# A nanobody at the strand and helix of a bacterial kinase

A threonine on an exposed strand marks the centre of this site on tetraacyldisaccharide 4'-kinase from Vibrio ishigakensis. All three binding loops (CDRs) of the starting nanobody form hydrogen bonds with it.

Target sequence: MAINLVTGEKKPVTELGTLAAIAAIGHPPRFFNTLEQMHAEVLVTKGFTDHKALSADDIKPLMKETQSLIMTEKDAVKCRDFAEDNWWYLPVSANISQENTKTVLDKINEVLKEYGS

Starting nanobody: DVQLVESGGGLVHPGGSLRLSCAASGRTSSTQAMGWFRQAPGKDREFVAAINFWLRRTYYADSVQGRFTISRDNDKNSVYLQMNSLKPEDTAVYYCAANVGTWVRGSEKYYEYWGRGTQVTVSS

The predicted pose of the binder on its target:
């Protein structure tokens, strides 16, 4: 579930449409791996240095070709004061909750096979 | 800076295959994507294929989907373009390009480094 920087609304990444994804240069591939595993439609990627102050002028041009922007939770903290309606972030727990859901579903299915047959 | 060297171009009959190589050297650690573009005589340069290393995804122009495959060497910042079922319409100079800044799928505007190109000619 992605979280809107302005409203706090939660949506699946697949419902955000086409995405621009921003991340710090040299940052871990985990964010991009999570986007791929969630089947995000990423059209634009942009790296920036960790020490750079971000501004709306740095970010808005990236969205000429996309419907939404997505970033890490850490980067969202830096952008909150100038965020716009279609700006989203992934919470730290995004990839963990997807694995937990599958594990729970697998266990339920095993129980149903024992009692439902 | 990144230096790009293409190789593997040539003359081939329709239906044939070629494999293009692009070797990247220099400051390659920040390269997030590499791609192939082509320019036929009298036409604008057009996107062919790209690999985004951060997304671990490959992308293709519709005209080459299913016939061309872009891939990466594990040990080098080198990419390959395997071109199968070649058509006369594929005749062009093929350019390798690398991206270190903003990457936009299919847009040559966002590739900062370019090779000199290698000629591919598909003719009877």
């Amino acid at each position: 579930m992605a979280i809107n920087l302005v409203t706090g609304e939660k949506k699946p990444v697949t419902e955000l449409g086409t995405l621009a994804a921003i991340a710090a240069i040299g940052h871990p591939p985990r964010f991009f791996n999570t986007l791929e595993q969630m089947h995000a439609e990423v059209l634009v990627t942009k790296g920036f240095t960790d020490h750079k102050a971000l501004s709306a002028d740095d970010i808005k041009p990236l969205m000429k070709e996309t419907q939404s922007l997505i970033m890490t939770e850490k980067d969202a903290v830096k952008c909150r004061d100038f965020a716009e309606d279609n700006w989203w972030y992934l919470p730290v727990s995004a990839n963990i909750s997807q694995e937990n859901t599958k594990t729970v579903l697998d266990k339920i299915n095993e129980v149903l096979k024992e009692y439902g047959s | 800076d990144v230096q790009l060297v293409e190789s593997g171009g040539g003359l081939v009959h329709p239906g044939g295959s070629l494999r293009l190589s692009c070797a990247a050297s220099g400051r390659t650690s920040s390269t997030q994507a590499m791609g192939w573009f082509r320019q036929a005589p009298g036409k604008d340069r057009e996107f062919v294929a790209a690999i985004n290393f951060w997304l671990r995804r490959t992308y293709y122009a519709d005209s080459v989907q299913g016939r061309f495959t872009i891939s990466r060497d594990n040990d080098k910042n080198s990419v390959y373009l395997q071109m199968n079922s070649l058509k006369p319409e594929d005749t062009a100079v093929y350019y390798c390009a690398a991206n270190v800044g903003t990457w936009v799928r299919g847009s040559e505007k966002y590739y900062e480094y370019w090779g000199r190109g290698t000629q591919v000619t598909v003719s009877s």

Every structure and binding outcome here comes from computational prediction, not measurement. Numbering runs sequentially along each chain rather than following an antibody scheme.

That threonine is target T45, and its binder partners are Q32 in CDR1, N52 in CDR2 and the backbone of W103 in CDR3. CDR3 runs alongside the target strand, while CDR2 reaches toward a helix bearing target F32 and E36. Each round mutates the current lead, the best design so far.

## CDR3 beside the target strand

Round 1. Assuming the binder acquires R105Y, the complex is predicted to be about as stable as before. The backbone hydrogen bond between binder R105 and target L43 gives way to a tyrosine resting against that leucine. Binder Y59 gains a hydrogen bond to the backbone of target V42, while binder R57 leaves target E36. These exchanges may cancel out, and the mutation is not kept.

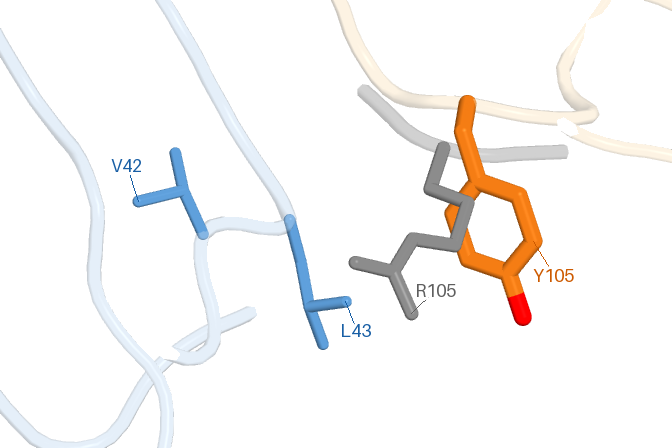
R105Y near target V42 and L43, with the old side chain in gray, the new one in orange and target residues in blue. Only one of the repeated predictions is pictured each time, with dashes for its possible hydrogen bonds; the text counts only contacts that most of the models share.

Round 2. Once V104P+R105H is made, the binder is expected to grip far more loosely than the current lead does. In the lead, binder V104 lies against target V44, and binder R105 pairs with the backbone of target L43. The variant cannot be placed reliably. Proline may distort this strand pairing, though the histidine could also contribute.

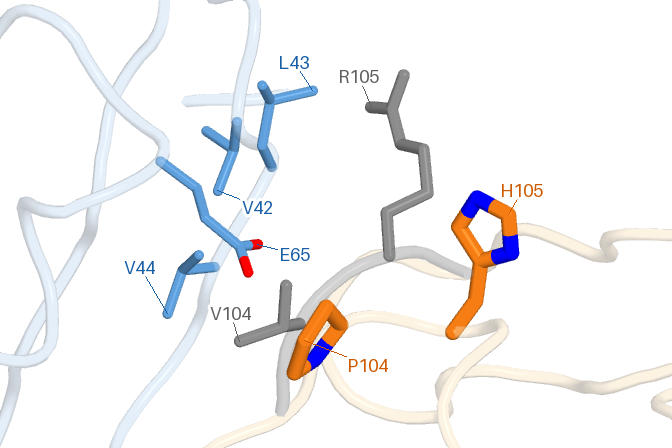
V104P+R105H beside target V42, L43, V44 and E65.

## CDR2 and the target helix

Round 3. W54V+R56H greatly weakens predicted binding. Binder W54 normally spans target F32 and G47, and binder R56 hydrogen-bonds to target N33. No trustworthy bound arrangement emerges for the variant. Valine offers much less surface than tryptophan, and histidine lacks arginine's reach, so either could be responsible. The starting design remains the lead.

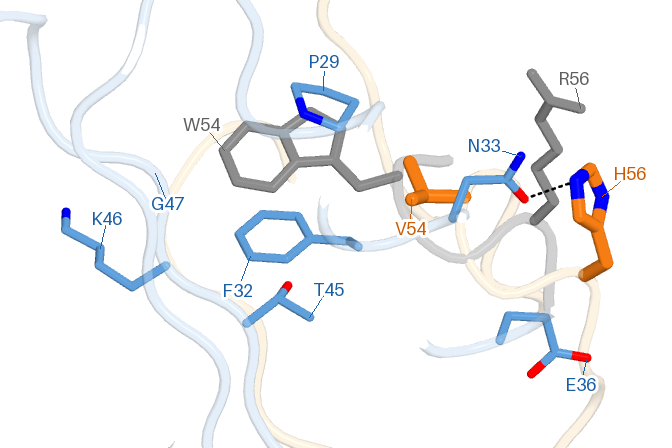
W54V+R56H among target residues including F32, N33, E36 and G47.

Round 4. When R57Y+R105N is introduced into the current lead, modelled binding improves. Where binder R57 simply leans on target E36, Y57 lies against E36 and A40 and hydrogen-bonds to the backbone of target L35 and A40. Tyrosine plausibly suits this helix end, offering a flat ring and a hydroxyl for exposed backbone groups. Binder N105 keeps the backbone bond to target L43 and also nestles against it.

Nearby, binder L55 trades target T45 for L35, binder R56 forms a salt bridge with target E36, and binder Y59 bonds to the backbone of target V42. Neither mutation can be credited alone, and both are carried forward.

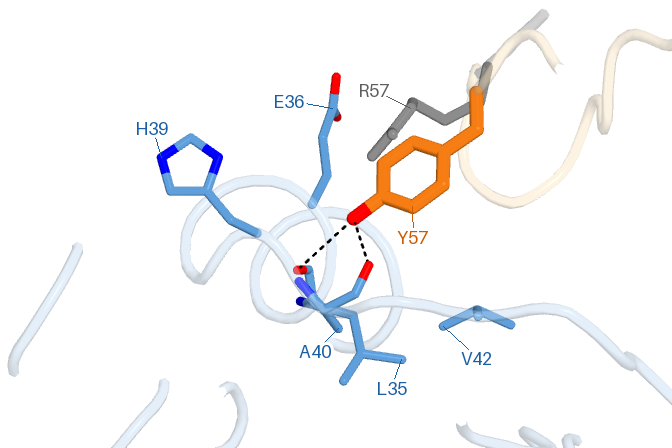
R57Y with target L35, E36, H39, A40 and V42.

Round 5. When L55H is applied, predicted contact with the target weakens sharply. Binder L55 sits among target F32, L35 and V42, whereas the histidine variant has no dependable placement. A polar ring is probably a poor match for this oily patch, where it would shed water without finding good hydrogen-bond partners. Leucine stays.

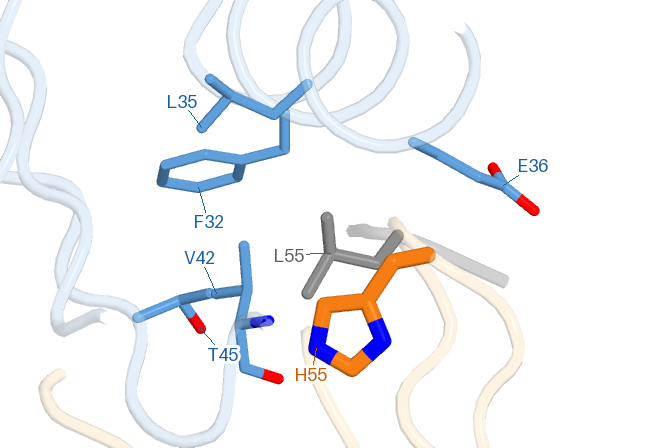
L55H surrounded by target F32, L35, E36, V42 and T45.

## Both loops across the helix and strand

Round 6. For Y57R+V104Y, the computed change in binding is a large decrease. The lead has binder Y57 at the helix end and binder V104 against target V44 and E65, but the variant's position is uncertain. Because the starting design accommodates arginine at 57, crowding by the bulky Y104 is the likelier cause, although it is not tested alone.

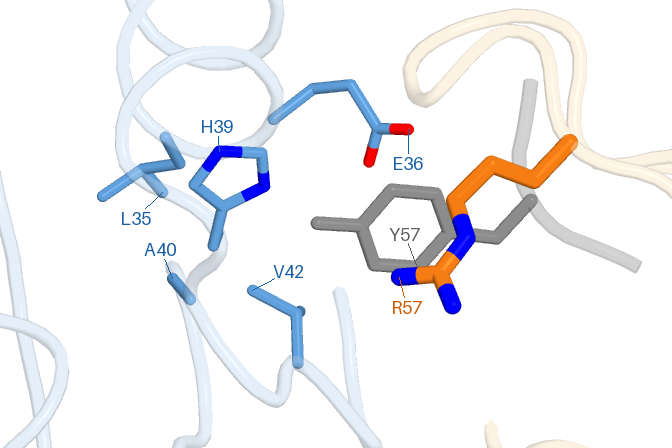
Y57R near target L35, E36, H39, A40 and V42.

Round 7. Should the binder acquire R56G+G101A, the complex is predicted to be far less stable. Glycine removes the side chain through which binder R56 bonds to target N33 and E36. Alanine adds a methyl group where binder G101 only grazes target T45. With no reliable structure for the variant, the two effects cannot be separated, and both mutations are dropped.

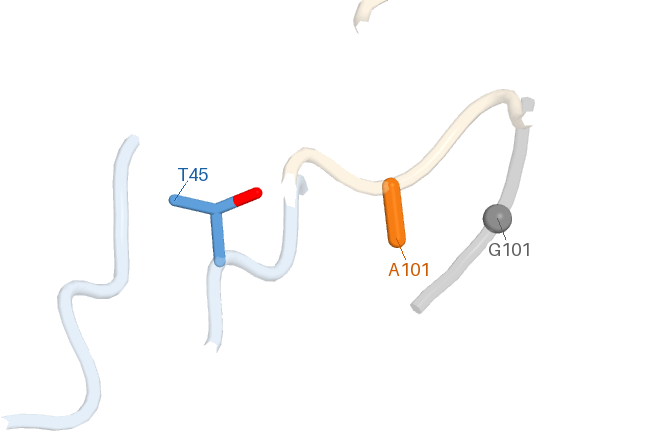
G101A near target T45, with the variant laid onto the earlier design's pose.

Round 8. With G101E made, the binder is expected to hold the target more tightly than the current lead does. In place of glycine's glancing contact with target T45, binder E101 forms a backbone-to-backbone hydrogen bond with target G47. Binder Q32 also settles against T45. Since the new bond uses the main chain, the benefit may come from a less flexible loop rather than from charge. G101E joins the lead.

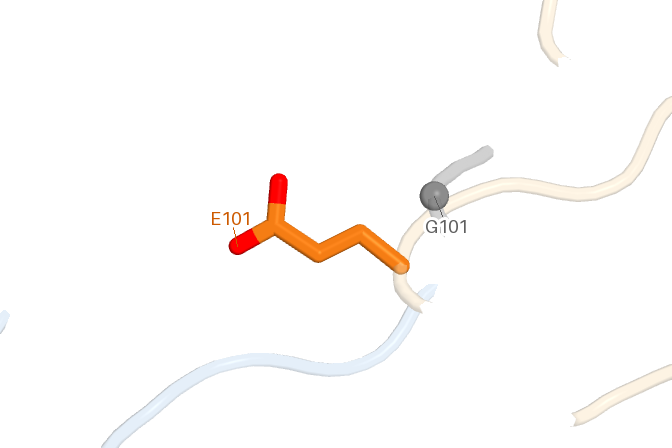
G101E, with no target residue close enough to be drawn.

Round 9. Y57K has essentially no effect on predicted binding. Binder Y57 touches target E36 and bonds to the backbone of A40, while K57 merely brushes both. Binder L55 gains contact with target T45 as binder Q32 loses its snug fit there, and the salt bridge from binder R56 to target E36 disappears. Tyrosine's contacts thus seem replaceable, perhaps because a positive charge near E36 compensates. The lead keeps Y57.

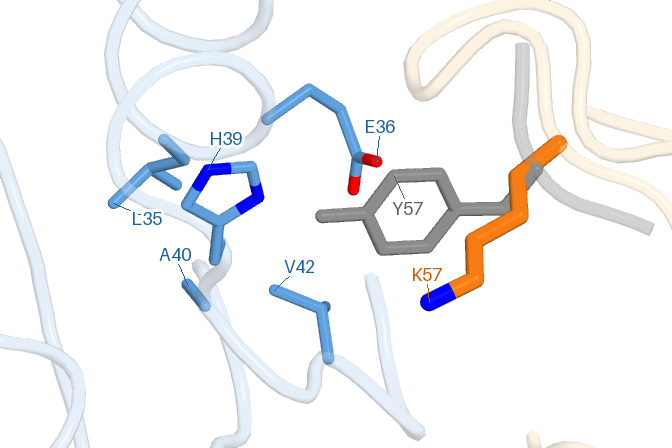
Y57K beside target L35, E36, H39, A40 and V42.

Round 10. When W54I enters the current lead, modelled binding declines steeply. Binder W54 covers target F32, T45, K46 and G47, and the isoleucine variant finds no convincing fit. This single mutation suggests that being hydrophobic is not enough here. The broad ring probably bridges helix and strand as a small branched side chain cannot, which also fits round 3.

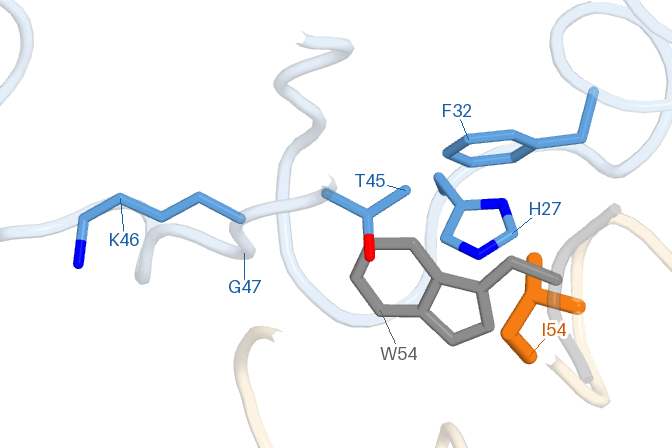
W54I laid onto the earlier design's pose, with target H27, F32, T45, K46 and G47.

## The CDR3 backbone and its surroundings

Round 11. With E101P applied, the hold on the target is expected to weaken greatly. Binder E101 pairs its backbone with target G47, but the proline variant cannot be positioned with confidence. Proline has no amide hydrogen and restricts backbone angles, either of which could prevent that pairing. Glutamate stays.

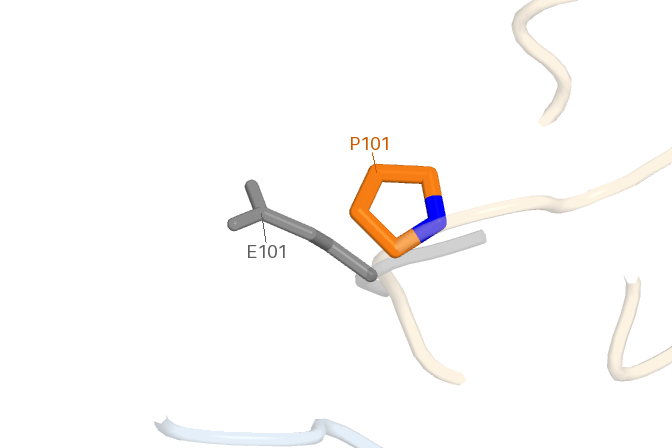
E101P laid onto the earlier design's pose, with no target residue near enough to show.

Round 12. For V100A+E112D, the prediction is an increase in binding. Neither binder position touches the target consistently, before or after, although binder W54 gains contact with target A23. An indirect adjustment of the loops is possible, but contacts at the mutated positions do not explain the result. Both mutations pass into the lead.

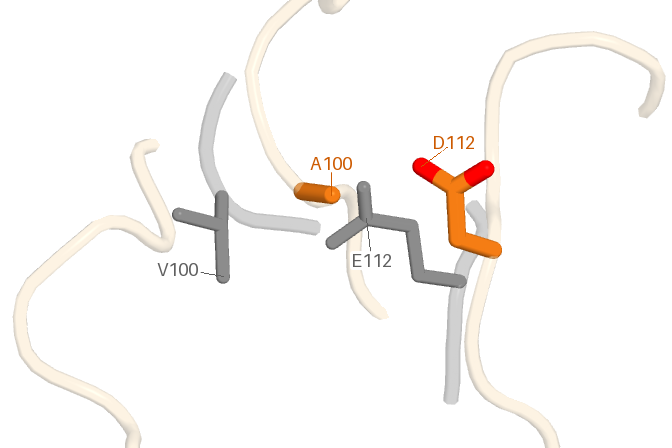
V100A+E112D, with no target residue within drawing range.

## CDR2 at the loop between helix and strand

Round 13. Assuming the binder takes on T58P, the modelled complex becomes less stable. Neither threonine nor proline makes lasting target contact here, yet the neighbours are affected. Binder W54, L55 and Y57 lose their close fit against target H27, L35 and A40, respectively. Proline probably reshapes the backbone that presents these side chains, and T58 is retained.

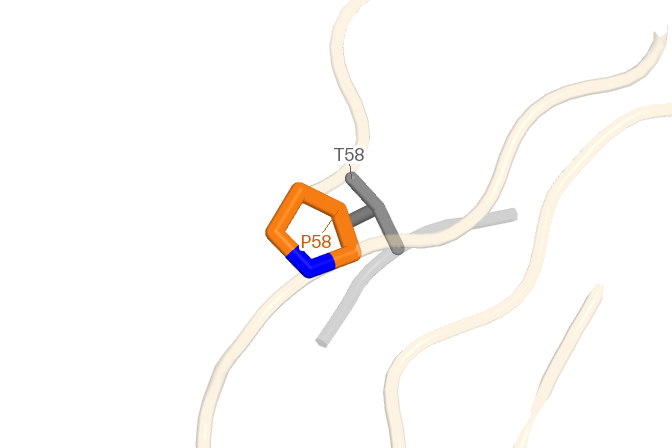
T58P, with no target residue close enough to appear.

Round 14. Once N52H+Y57K is made, the predicted grip is about as tight as the current lead's. Binder H52 preserves asparagine's hydrogen bond to target T45 and also presses against it. Binder K57 gives up tyrosine's contacts and only skims target A40. Binder W54 slips from target T45 and K46, and binder L55 from target L35. Histidine's added contact may offset these losses, but the lead is unchanged.

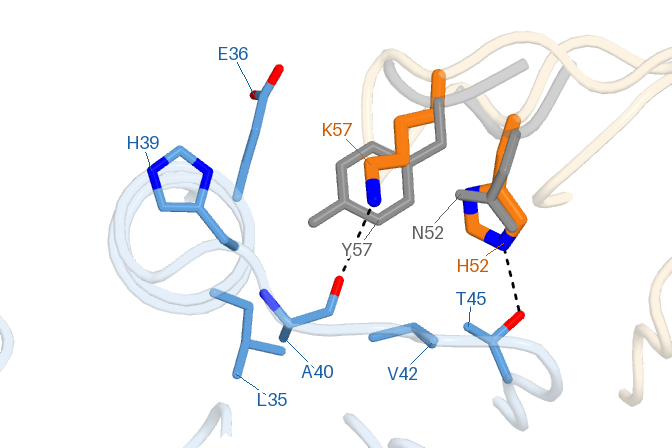
N52H+Y57K with target residues including E36, A40, V42 and T45.

Round 15. Y57W+Y59S severely weakens computed binding. In the lead, binder Y57 and Y59 hydrogen-bond to the backbone of target A40 and V42, respectively. Afterwards, W57 scarcely reaches V42 and S59 has no persistent partner. Binder L55 also loses target L35, and binder W103 loses target V44. Serine is probably too short to replace tyrosine, and tryptophan may fit the helix end poorly.

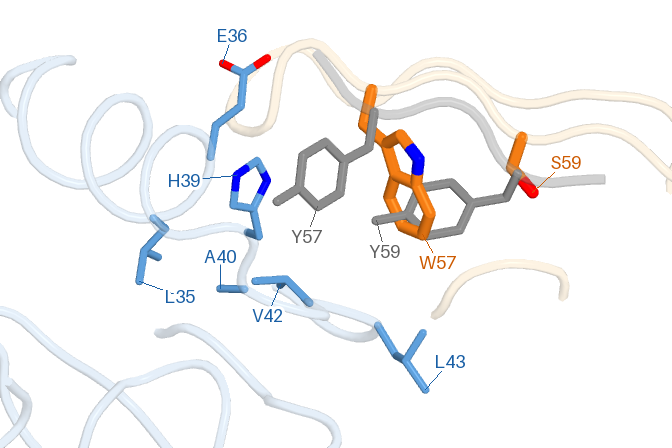
Y57W+Y59S near target L35, E36, H39, A40, V42 and L43.

Round 16. When Y57W+Y59D is introduced into the same lead, predicted binding drops sharply. Both tyrosines' bonds to the target backbone vanish, and neither replacement engages the target steadily. Binder L55 shifts from target L35 to T45. Aspartate, like serine, may lack the reach, but both variants carry W57, so position 59 cannot be blamed alone.

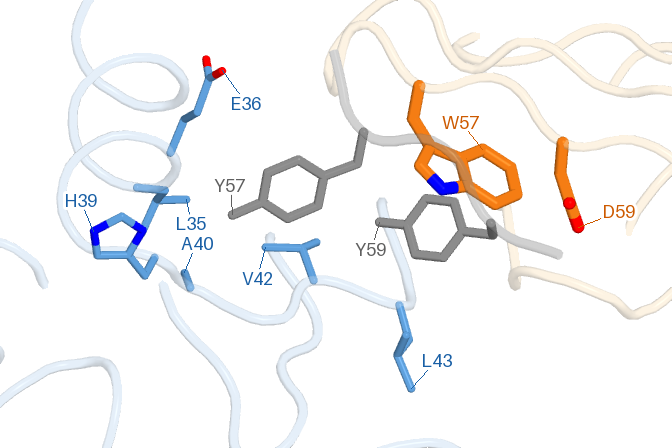
Y57W+Y59D beside target L35, E36, H39, A40, V42 and L43.

## CDR3 along the strand edge

Round 17. When T102R+N105Q is applied, contact with the target is expected to weaken greatly. Binder T102 hydrogen-bonds to target K46, and binder N105 pairs with and rests against target L43. Neither R102 nor Q105 maintains a contact. A long, positive arginine near K46 could push the loop away, though glutamine may share responsibility. Neither is kept.

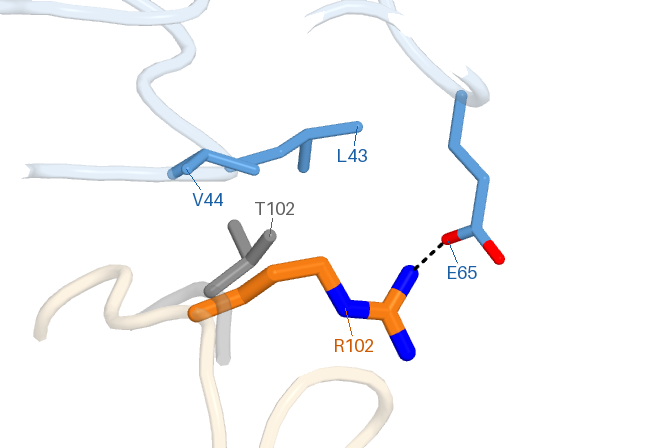
T102R with target L43, V44 and E65, the old binder laid onto the new pose.

## The whole interface

The best design overall comes from round 12 and carries R57Y+V100A+G101E+R105N+E112D. Its predicted binding is far better than the starting nanobody's, and its interface is modelled with confidence.

Final nanobody: DVQLVESGGGLVHPGGSLRLSCAASGRTSSTQAMGWFRQAPGKDREFVAAINFWLRYTYYADSVQGRFTISRDNDKNSVYLQMNSLKPEDTAVYYCAANAETWVNGSEKYYDYWGRGTQVTVSS

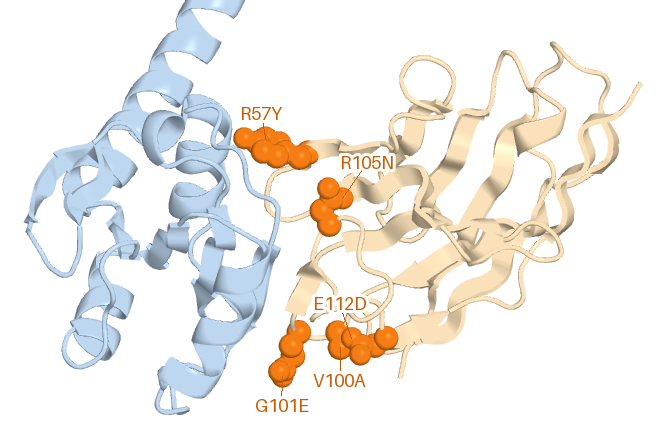
The final complex, with the target in pale blue, the binder in pale orange and side chains that differ from the start as orange spheres.

In CDR2, the predictions favor a broad aromatic ring at binder position 54, where tryptophan covers target A23, H27, F32, T45 and K46 and hydrogen-bonds to H27. Beside it, they favor a nonpolar leucine at 55 for target F32, L35 and V42. Tyrosines at 57 and 59 reach the backbone of target A40 and V42, although lysine is tolerated at 57. Polar side chains at binder 32 and 52 supply hydrogen bonds to target T45.

In CDR3, they favor a backbone able to pair with the target strand, with binder E101, W103 and N105 meeting target G47, T45 and L43. Compact side chains lie between them: binder T102 bonds to target K46, and binder V104 fits against target V44 and E65.

The predictions argue against a small branched residue at binder 54, histidine at 55 and proline at 58 or 101. With less certainty, because the mutations come in pairs, they also discourage proline or tyrosine at 104, arginine at 102, shortening R56, and replacing Y57 and Y59 together.